Researcher: The target is a putative archaeal transcriptional regulator: MKDLTAFQRDLLYAIASLDEPYGLGIKEELESYYDDDVNTGRVYQNLGKLVDSEYVEKAAIDKRTNSYTLTAKATTAMDDRQTWETKQVQRIDAGDTTPSAEAETHS

The starting binder is a 79-residue miniprotein: SFIDERLATRLFRRYRRGEISIKELIKEGLRAIERRQGRELEDKEAFFDAVQDLVQEEEDLTADEFVDFIEELASELYQ

Computed backbone of the complex, before any changes:
């Protein structure tokens, strides 16, 4: 995951939320998440990069359109990232304890 | 613009009439764009996949909608 752009990471999650989506379906999912328009060219360029880096597998559906699925590389990387993210968020909660006023009164 | 609108409309209508395949539609569309831009598109696969998905999945696609999509897509892919 650390070798991916933020947009590429978001594409992985959009694919994960759908059942073997095609690129326009992935675009719609991202637009829903971003609450904004997403460039079609940007989606397909980055899907191609994710296929080239083996995060995503592209296959033809009935010889008509392409569908995209996450590889084991992708799901492993997403699990690792989620663990790291959870750990970082927990540090926010641990740091959210207000230092006691007695620490300031010693000065 | 990235493509001659009359040419794009004619290509799409020939495809709808069964005179050319979807592969021929996309190839000729891309060739026309590249001629107008004076350089080849780097990511031809992105163009092919996007246009194929549009044409195959949008049952009521009009020629005007096809041309508008092609213009926007080319703009995005050429930067």
């Amino acid at each position: 995951m650390k070798d991916l752009t933020a947009f590429q990471r978001d594409l992985l999650y959009a694919i994960a939320s759908l059942d073997e989506p095609y690129g326009l379906g992935i675009k719609e999912e991202l637009e829903s998440y971003y609450d904004d328009d997403v460039n079609t060219g940007r989606v397909y360029q980055n899907l191609g990069k994710l296929v080239d880096s083996e995060y995503v597998e592209k296959a033809a559906i009935d010889k008509r359109t392409n569908s995209y699925t996450l590889t084991a590389k992708a799901t492993t990387a997403m699990d690792d990232r989620q663990t790291w993210e959870t750990k970082q968020v927990q540090r926010i909660d641990a740091g959210d304890t207000t230092p006691s006023a007695e620490a300031e009164t010693h000065s | 613009s990235f493509i001659d609108e009359r040419l794009a409309t004619r290509l799409f209508r020939r495809y709808r009439r069964g005179e050319i395949s979807i592969k021929e539609l996309i190839k000729e569309g891309l060739r026309a764009i590249e001629r107008r831009q004076g350089r080849e598109l780097e990511d031809k696969e992105a163009f092919f996949d996007a246009v194929q998905d549009l044409v195959q999945e949008e049952e009521d696609l009009t020629a005007d909608e096809f041309v508008d999509f092609i213009e926007e897509l080319a703009s995005e892919l050429y930067q």

Where do they meet?

Modeller: Binder helix 3 lies across target Y22, L24 and Y44, reaching the strand residues K58 and R64 to N66. Helix 4 covers target N39 to G41. All structures and outcomes here are predictions, untested by experiment.

Researcher: In binder helix 4, L73 touches target T40, while E76 hydrogen-bonds to the backbone of T40 and G41. Does L73D with E76S weaken or strengthen binding?

Modeller: It greatly weakens predicted binding, leaving no reliable pose. Aspartate probably suits the packing site poorly, and serine may not reach the backbone.

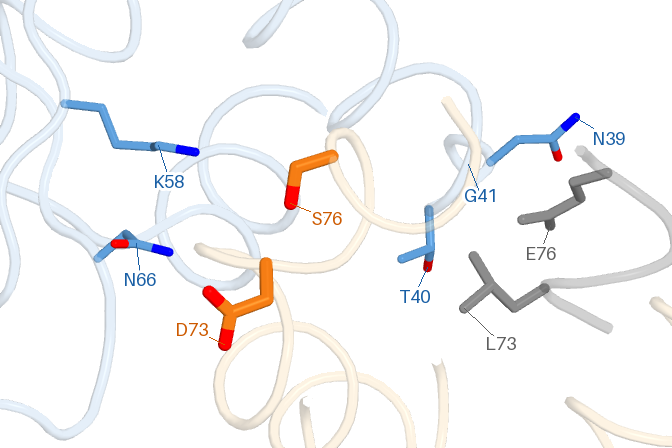
L73D and E76S overlaid on the earlier pose near target N39, T40 and G41, with old side chains gray, new ones orange and target residues blue. Throughout, dashed lines are the polar contacts of just the one model drawn; some don't hold up in repeat predictions, and the text doesn't count them.

Researcher: Binder A46 rests against target Y44 and Q45. With A46L and L73H, does binding drop?

Modeller: Yes, predicted binding drops steeply, and the binder's placement becomes uncertain. Leucine may crowd the target helix, or histidine may pack poorly.

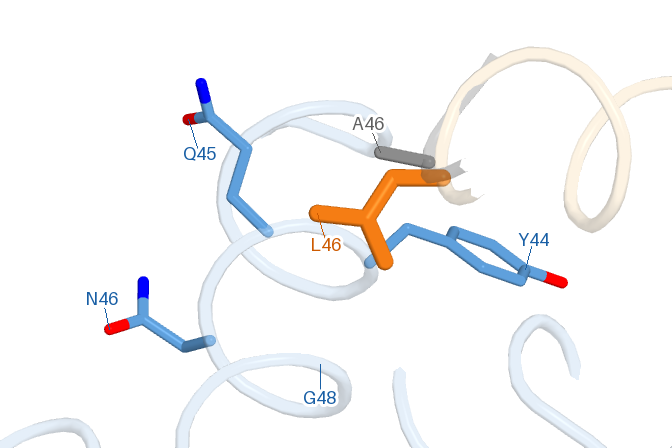
A46L overlaid on the earlier pose, beside target Y44 and Q45.

Researcher: Binder F69 also touches target T40. Is F69T with E76L an improvement?

Modeller: No, it's predicted to be a long step backward, with no dependable pose. Threonine offers less packing surface and leucine's side chain cannot hydrogen-bond, so either could be responsible.

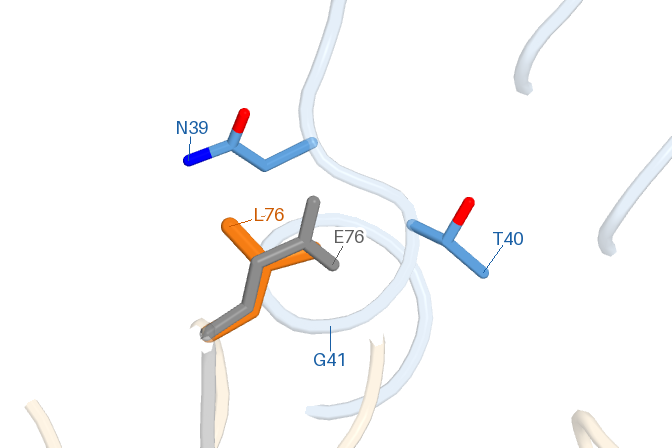
E76L overlaid on the earlier pose, near target N39, T40 and G41.

Researcher: Rate L73P with E76K, both facing target T40: helps, hurts or neutral?

Modeller: It hurts badly in the prediction, and no clear complex emerges. Proline probably disrupts helix 4, while lysine ill suits the backbone amides at the start of a target helix.

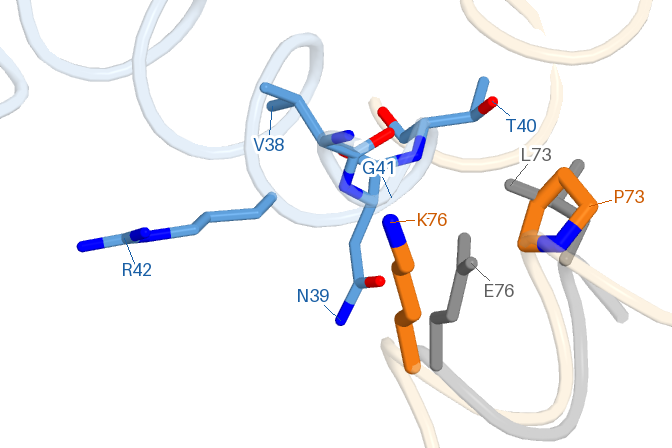
L73P and E76K overlaid on the earlier pose, near target N39, T40 and G41.

Researcher: Binder I33, in helix 2, and E72, in helix 4, make no lasting target contact. Does I33V with E72R weaken or strengthen binding?

Modeller: It strengthens predicted binding, and this becomes the working design. Neither new residue holds a target contact, and binder E57 loses its hydrogen bond to target T65, so the contacts don't explain the gain.

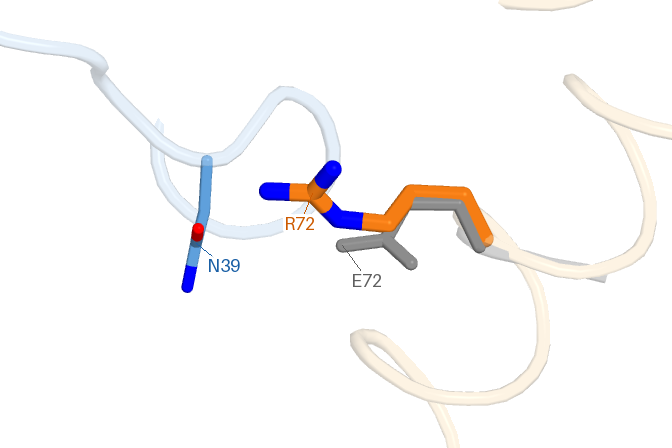
E72R, shown with target N39.

Researcher: Binder E45 forms a salt bridge with target K58. With E45D and E76P, does binding drop?

Modeller: Yes, modelled binding falls sharply, without a trustworthy pose. Proline cannot make glutamate's bonds to the target backbone and may distort helix 4.

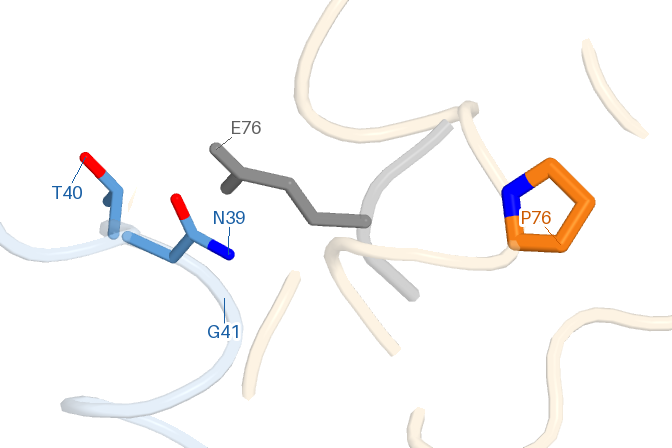
E76P overlaid on the earlier pose, near target N39, T40 and G41.

Researcher: Binder A46 and A50 both lie against target Y44. Does A46G with A50V improve on the working design?

Modeller: No, it's a large predicted setback, with the pose unresolved. Glycine may loosen helix 3, and branched valine may crowd the tyrosine.

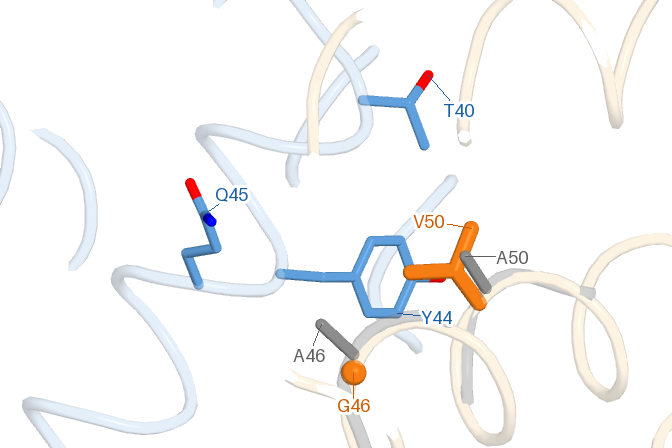
A46G and A50V overlaid on the earlier pose, near target T40, Y44 and Q45.

Researcher: Binder D49 touches target Y44, pairs with K58 and hydrogen-bonds to N66. Binder Q52 leans on target R64. How do you rate D49Q with Q52L?

Modeller: It hurts predicted binding. Q49 keeps only the contact with target Y44, and L52 just grazes target T65. The lost polar bonds probably contribute.

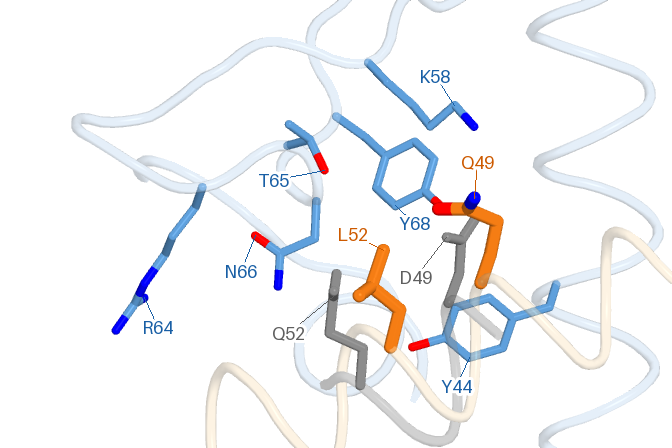
D49Q and Q52L among target Y44, K58, R64, T65 and N66.

Researcher: Does D49H with F69S, changing the partners of target K58 and T40, weaken or strengthen binding?

Modeller: It weakens modelled binding severely, leaving no convincing placement. Losing both a salt bridge and aromatic packing may loosen the two helices' hold.

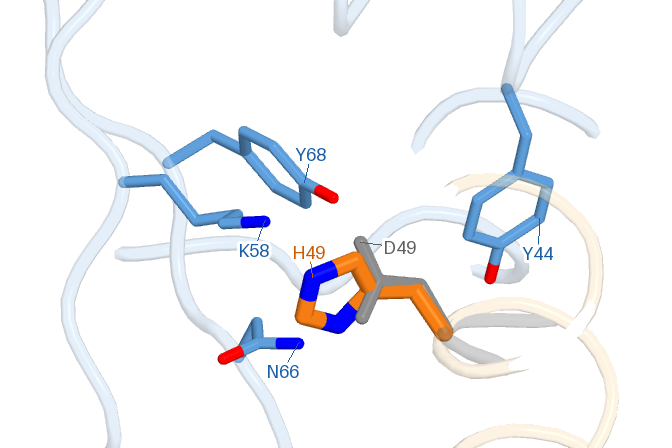
D49H overlaid on the earlier pose, near target Y44, K58 and N66.

Researcher: Binder Q56 touches target R64 and T65, and binder E57 touches target Y22. Judge Q56L with E57F: does binding drop?

Modeller: No, predicted binding climbs, and both mutations join the working design. L56 keeps the same partners, F57 covers target Y22 and T65, and binder D53 gains a hydrogen bond to that threonine. Better nonpolar packing is plausible, though neither mutation can be credited alone.

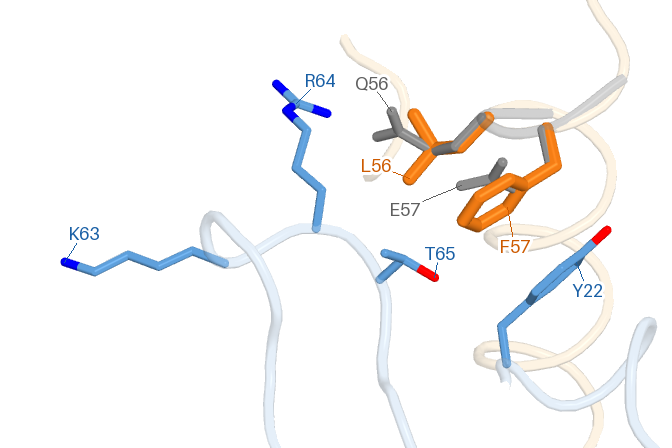
Q56L and E57F beside target Y22, R64 and T65.

Researcher: Is E45N with L73Y, opposite target K58 and T40, an improvement?

Modeller: No, it's predicted to be far worse. N45 loses the salt bridge and Y73 touches target T40 and G41. Binder E76 loses its bond to target T40, and binder Q52 leaves target R64. The bulky tyrosine may displace helix 4.

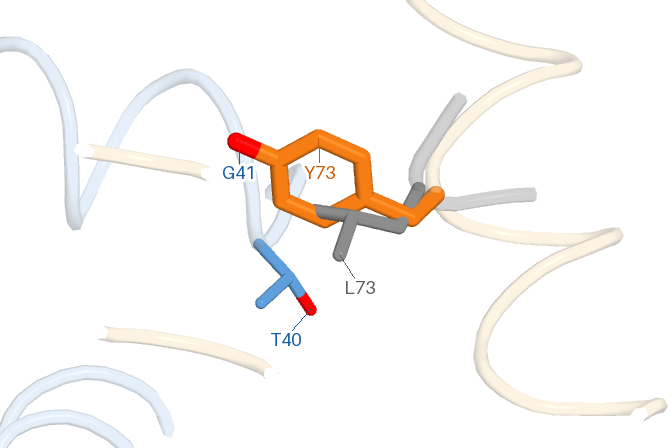
L73Y beside target T40 and G41.

Researcher: Binder I22, in helix 2, has no steady target contact, whereas D49 pairs with target K58. Does I22V with D49N help, hurt or do neither?

Modeller: It hurts in the model. N49 retains target Y44 and N66 but loses the salt bridge, suggesting that the charge matters. Binder D53 also loses its bond to target T65, and binder E58 nears the like-charged target E28.

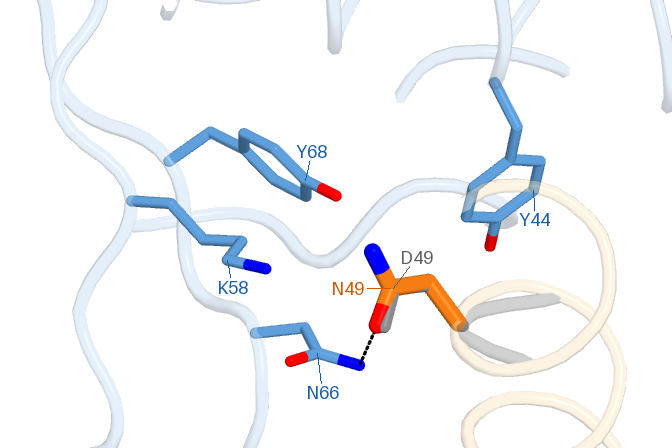
D49N among target Y44, K58 and N66.

Researcher: Binder E45 pairs with target K58, and binder F57 covers target Y22 and T65. Does E45K with F57E weaken or strengthen binding?

Modeller: It weakens expected binding drastically, and no pose is credible. Glutamate at 57 allows a pose in earlier designs, so repulsion between the two lysines probably adds to the lost packing.

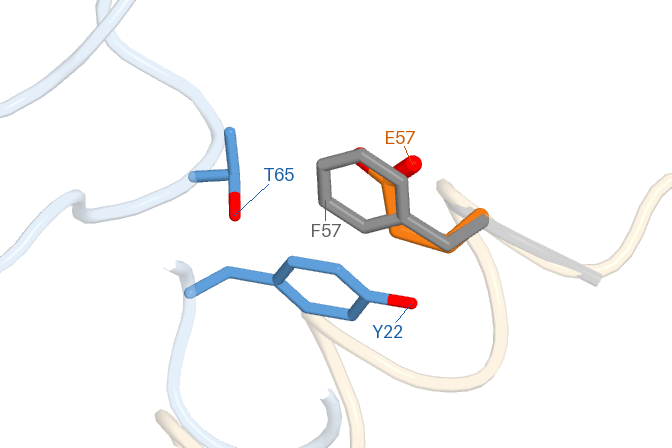
F57E overlaid on the earlier pose, near target Y22 and T65.

Researcher: Judge A50L with L73Q, at the contacts with target Y44 and T40: does binding drop?

Modeller: Yes, computed binding drops heavily. L50 touches target T40 and Y44, and Q73 bonds to the backbone of target G41. Binder D53 loses target Y22 and G23, and binder E76 its bond to target T40, suggesting that the binder sits differently.

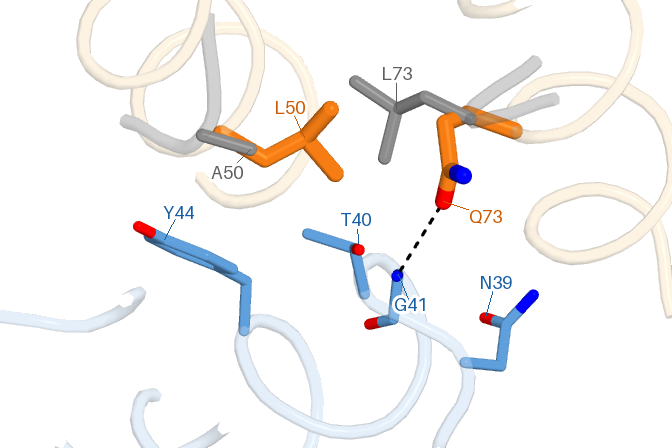
A50L and L73Q near target T40, G41 and Y44.

Researcher: Binder D53 nestles against target Y22, L24 and Y44, hydrogen-bonding to Y44, T65 and the G23 backbone. Is D53S with L73A an improvement?

Modeller: No, it's a major predicted step backward, with no settled pose. Both replacements are probably too short to maintain the old contacts.

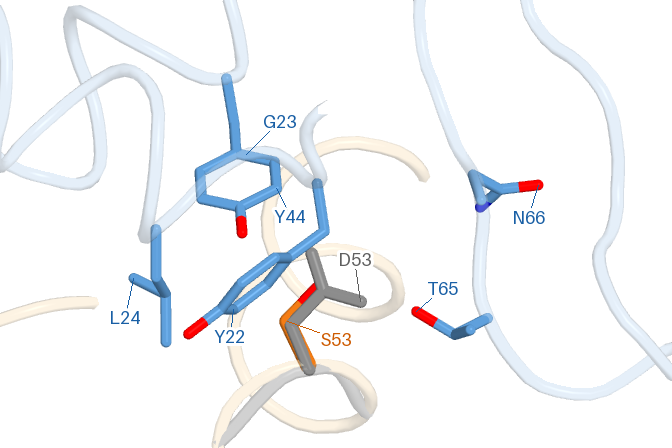
D53S overlaid on the earlier pose, among target Y22, G23, L24, Y44 and T65.

Researcher: Rate D53S with F57M, where both old residues touch target Y22 and T65.

Modeller: It hurts predicted binding greatly. M57 keeps both partners and binder L54 settles against target L24, but S53 touches only that leucine. The lost aspartate hydrogen bonds are the likelier cause.

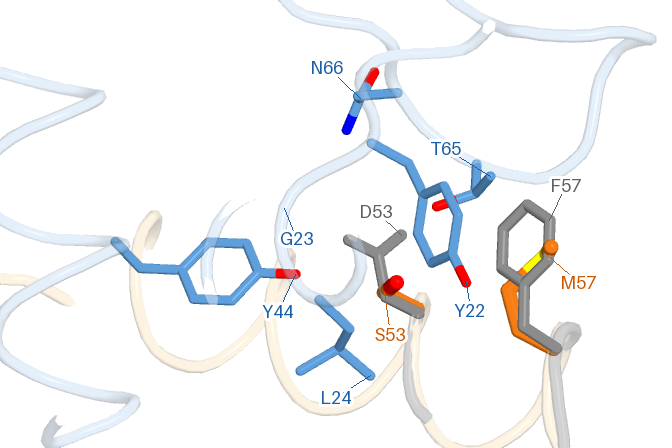
D53S and F57M near target Y22, L24, Y44 and T65.

Researcher: Does E45D with F57R, facing target K58 and Y22 respectively, weaken or strengthen binding?

Modeller: Neither; predicted binding is about steady, and the working design stays. R57 still lies against target Y22 and T65, while D45 loses the salt bridge and binder Q52 its packing against target R64. That bridge seems dispensable, unless arginine compensates.

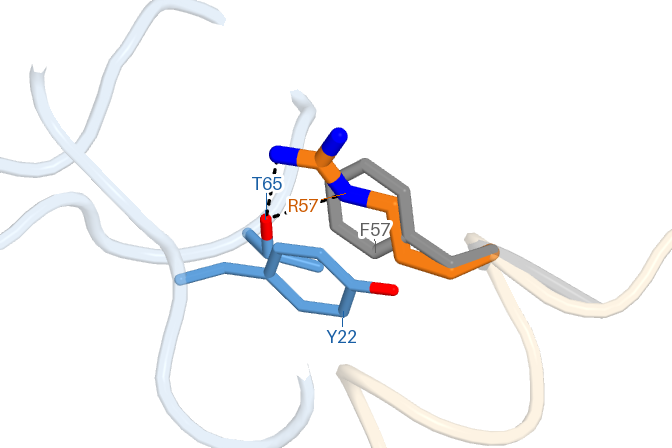
F57R beside target Y22 and T65.

Researcher: Binder L54 only brushes target L24. With L54F and F57R, does binding drop?

Modeller: Yes, steeply in the prediction. F54 presses on target L24, and R57 adds a salt bridge to target E20 and a hydrogen bond to T65. Binder D53 trades packing on target Y22 and L24 for contacts with T65 and N66, so phenylalanine may push it out of place.

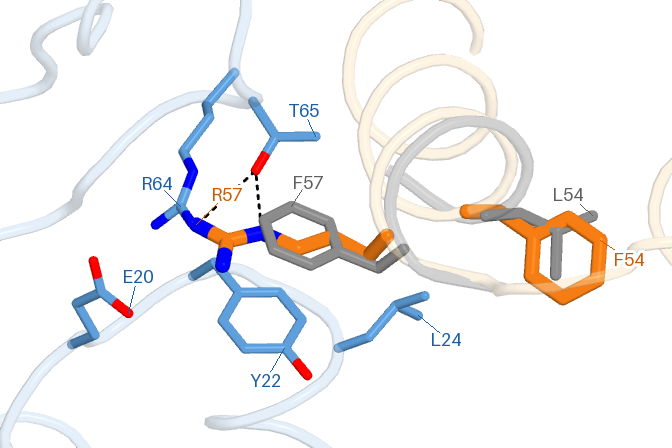
L54F and F57R near target E20, Y22, L24 and T65.

Researcher: Binder A50 and D53 share target Y44. Is A50W with D53S an improvement?

Modeller: No, predicted binding is far poorer, with no reliable arrangement. Tryptophan probably overfills a tight space, while serine gives up aspartate's bonds.

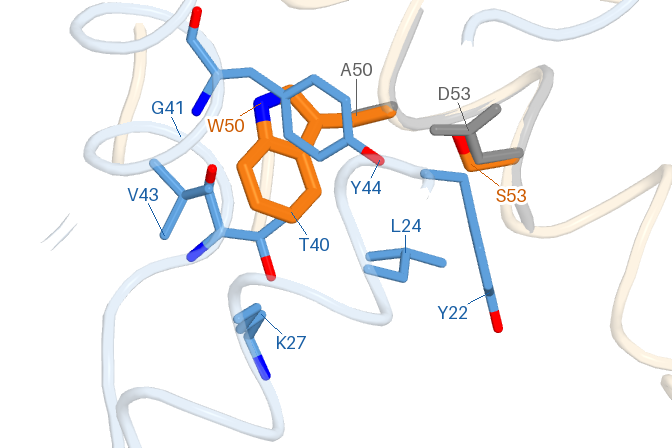
A50W and D53S overlaid on the earlier pose, near target Y22, L24, T40 and Y44.

Researcher: Which design is best overall?

Modeller: The one carrying I33V, Q56L, E57F and E72R, predicted to bind far better than the start, with a confidently modelled interface: SFIDERLATRLFRRYRRGEISIKELIKEGLRAVERRQGRELEDKEAFFDAVQDLVLFEEDLTADEFVDFIERLASELYQ

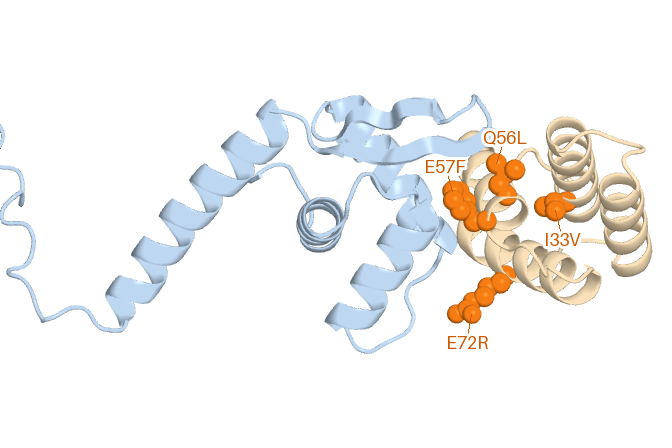
The final complex, with the target pale blue, the binder pale orange and side chains that differ from the start as orange spheres.

Researcher: What does this target want from a binder?

Modeller: The predictions favor acidic side chains at three binder positions: D49 for target K58 and N66, D53 for target G23, Y44 and T65, and E76 for the backbone of target T40 and G41. They favor small binder residues, A46 and A50, against target Y44, and hydrophobic ones, F69 and L73, over target T40. Binder L56 and F57 suit the patch around target Y22, R64 and T65, where arginine at 57 may also serve.

Because the mutations come in pairs, these individual roles are inferences. Still, the predictions argue against added bulk at binder positions 46, 50, 54 and 73, polar residues at 73, lysine at 45, proline in helix 4, and removing any of those three acidic groups.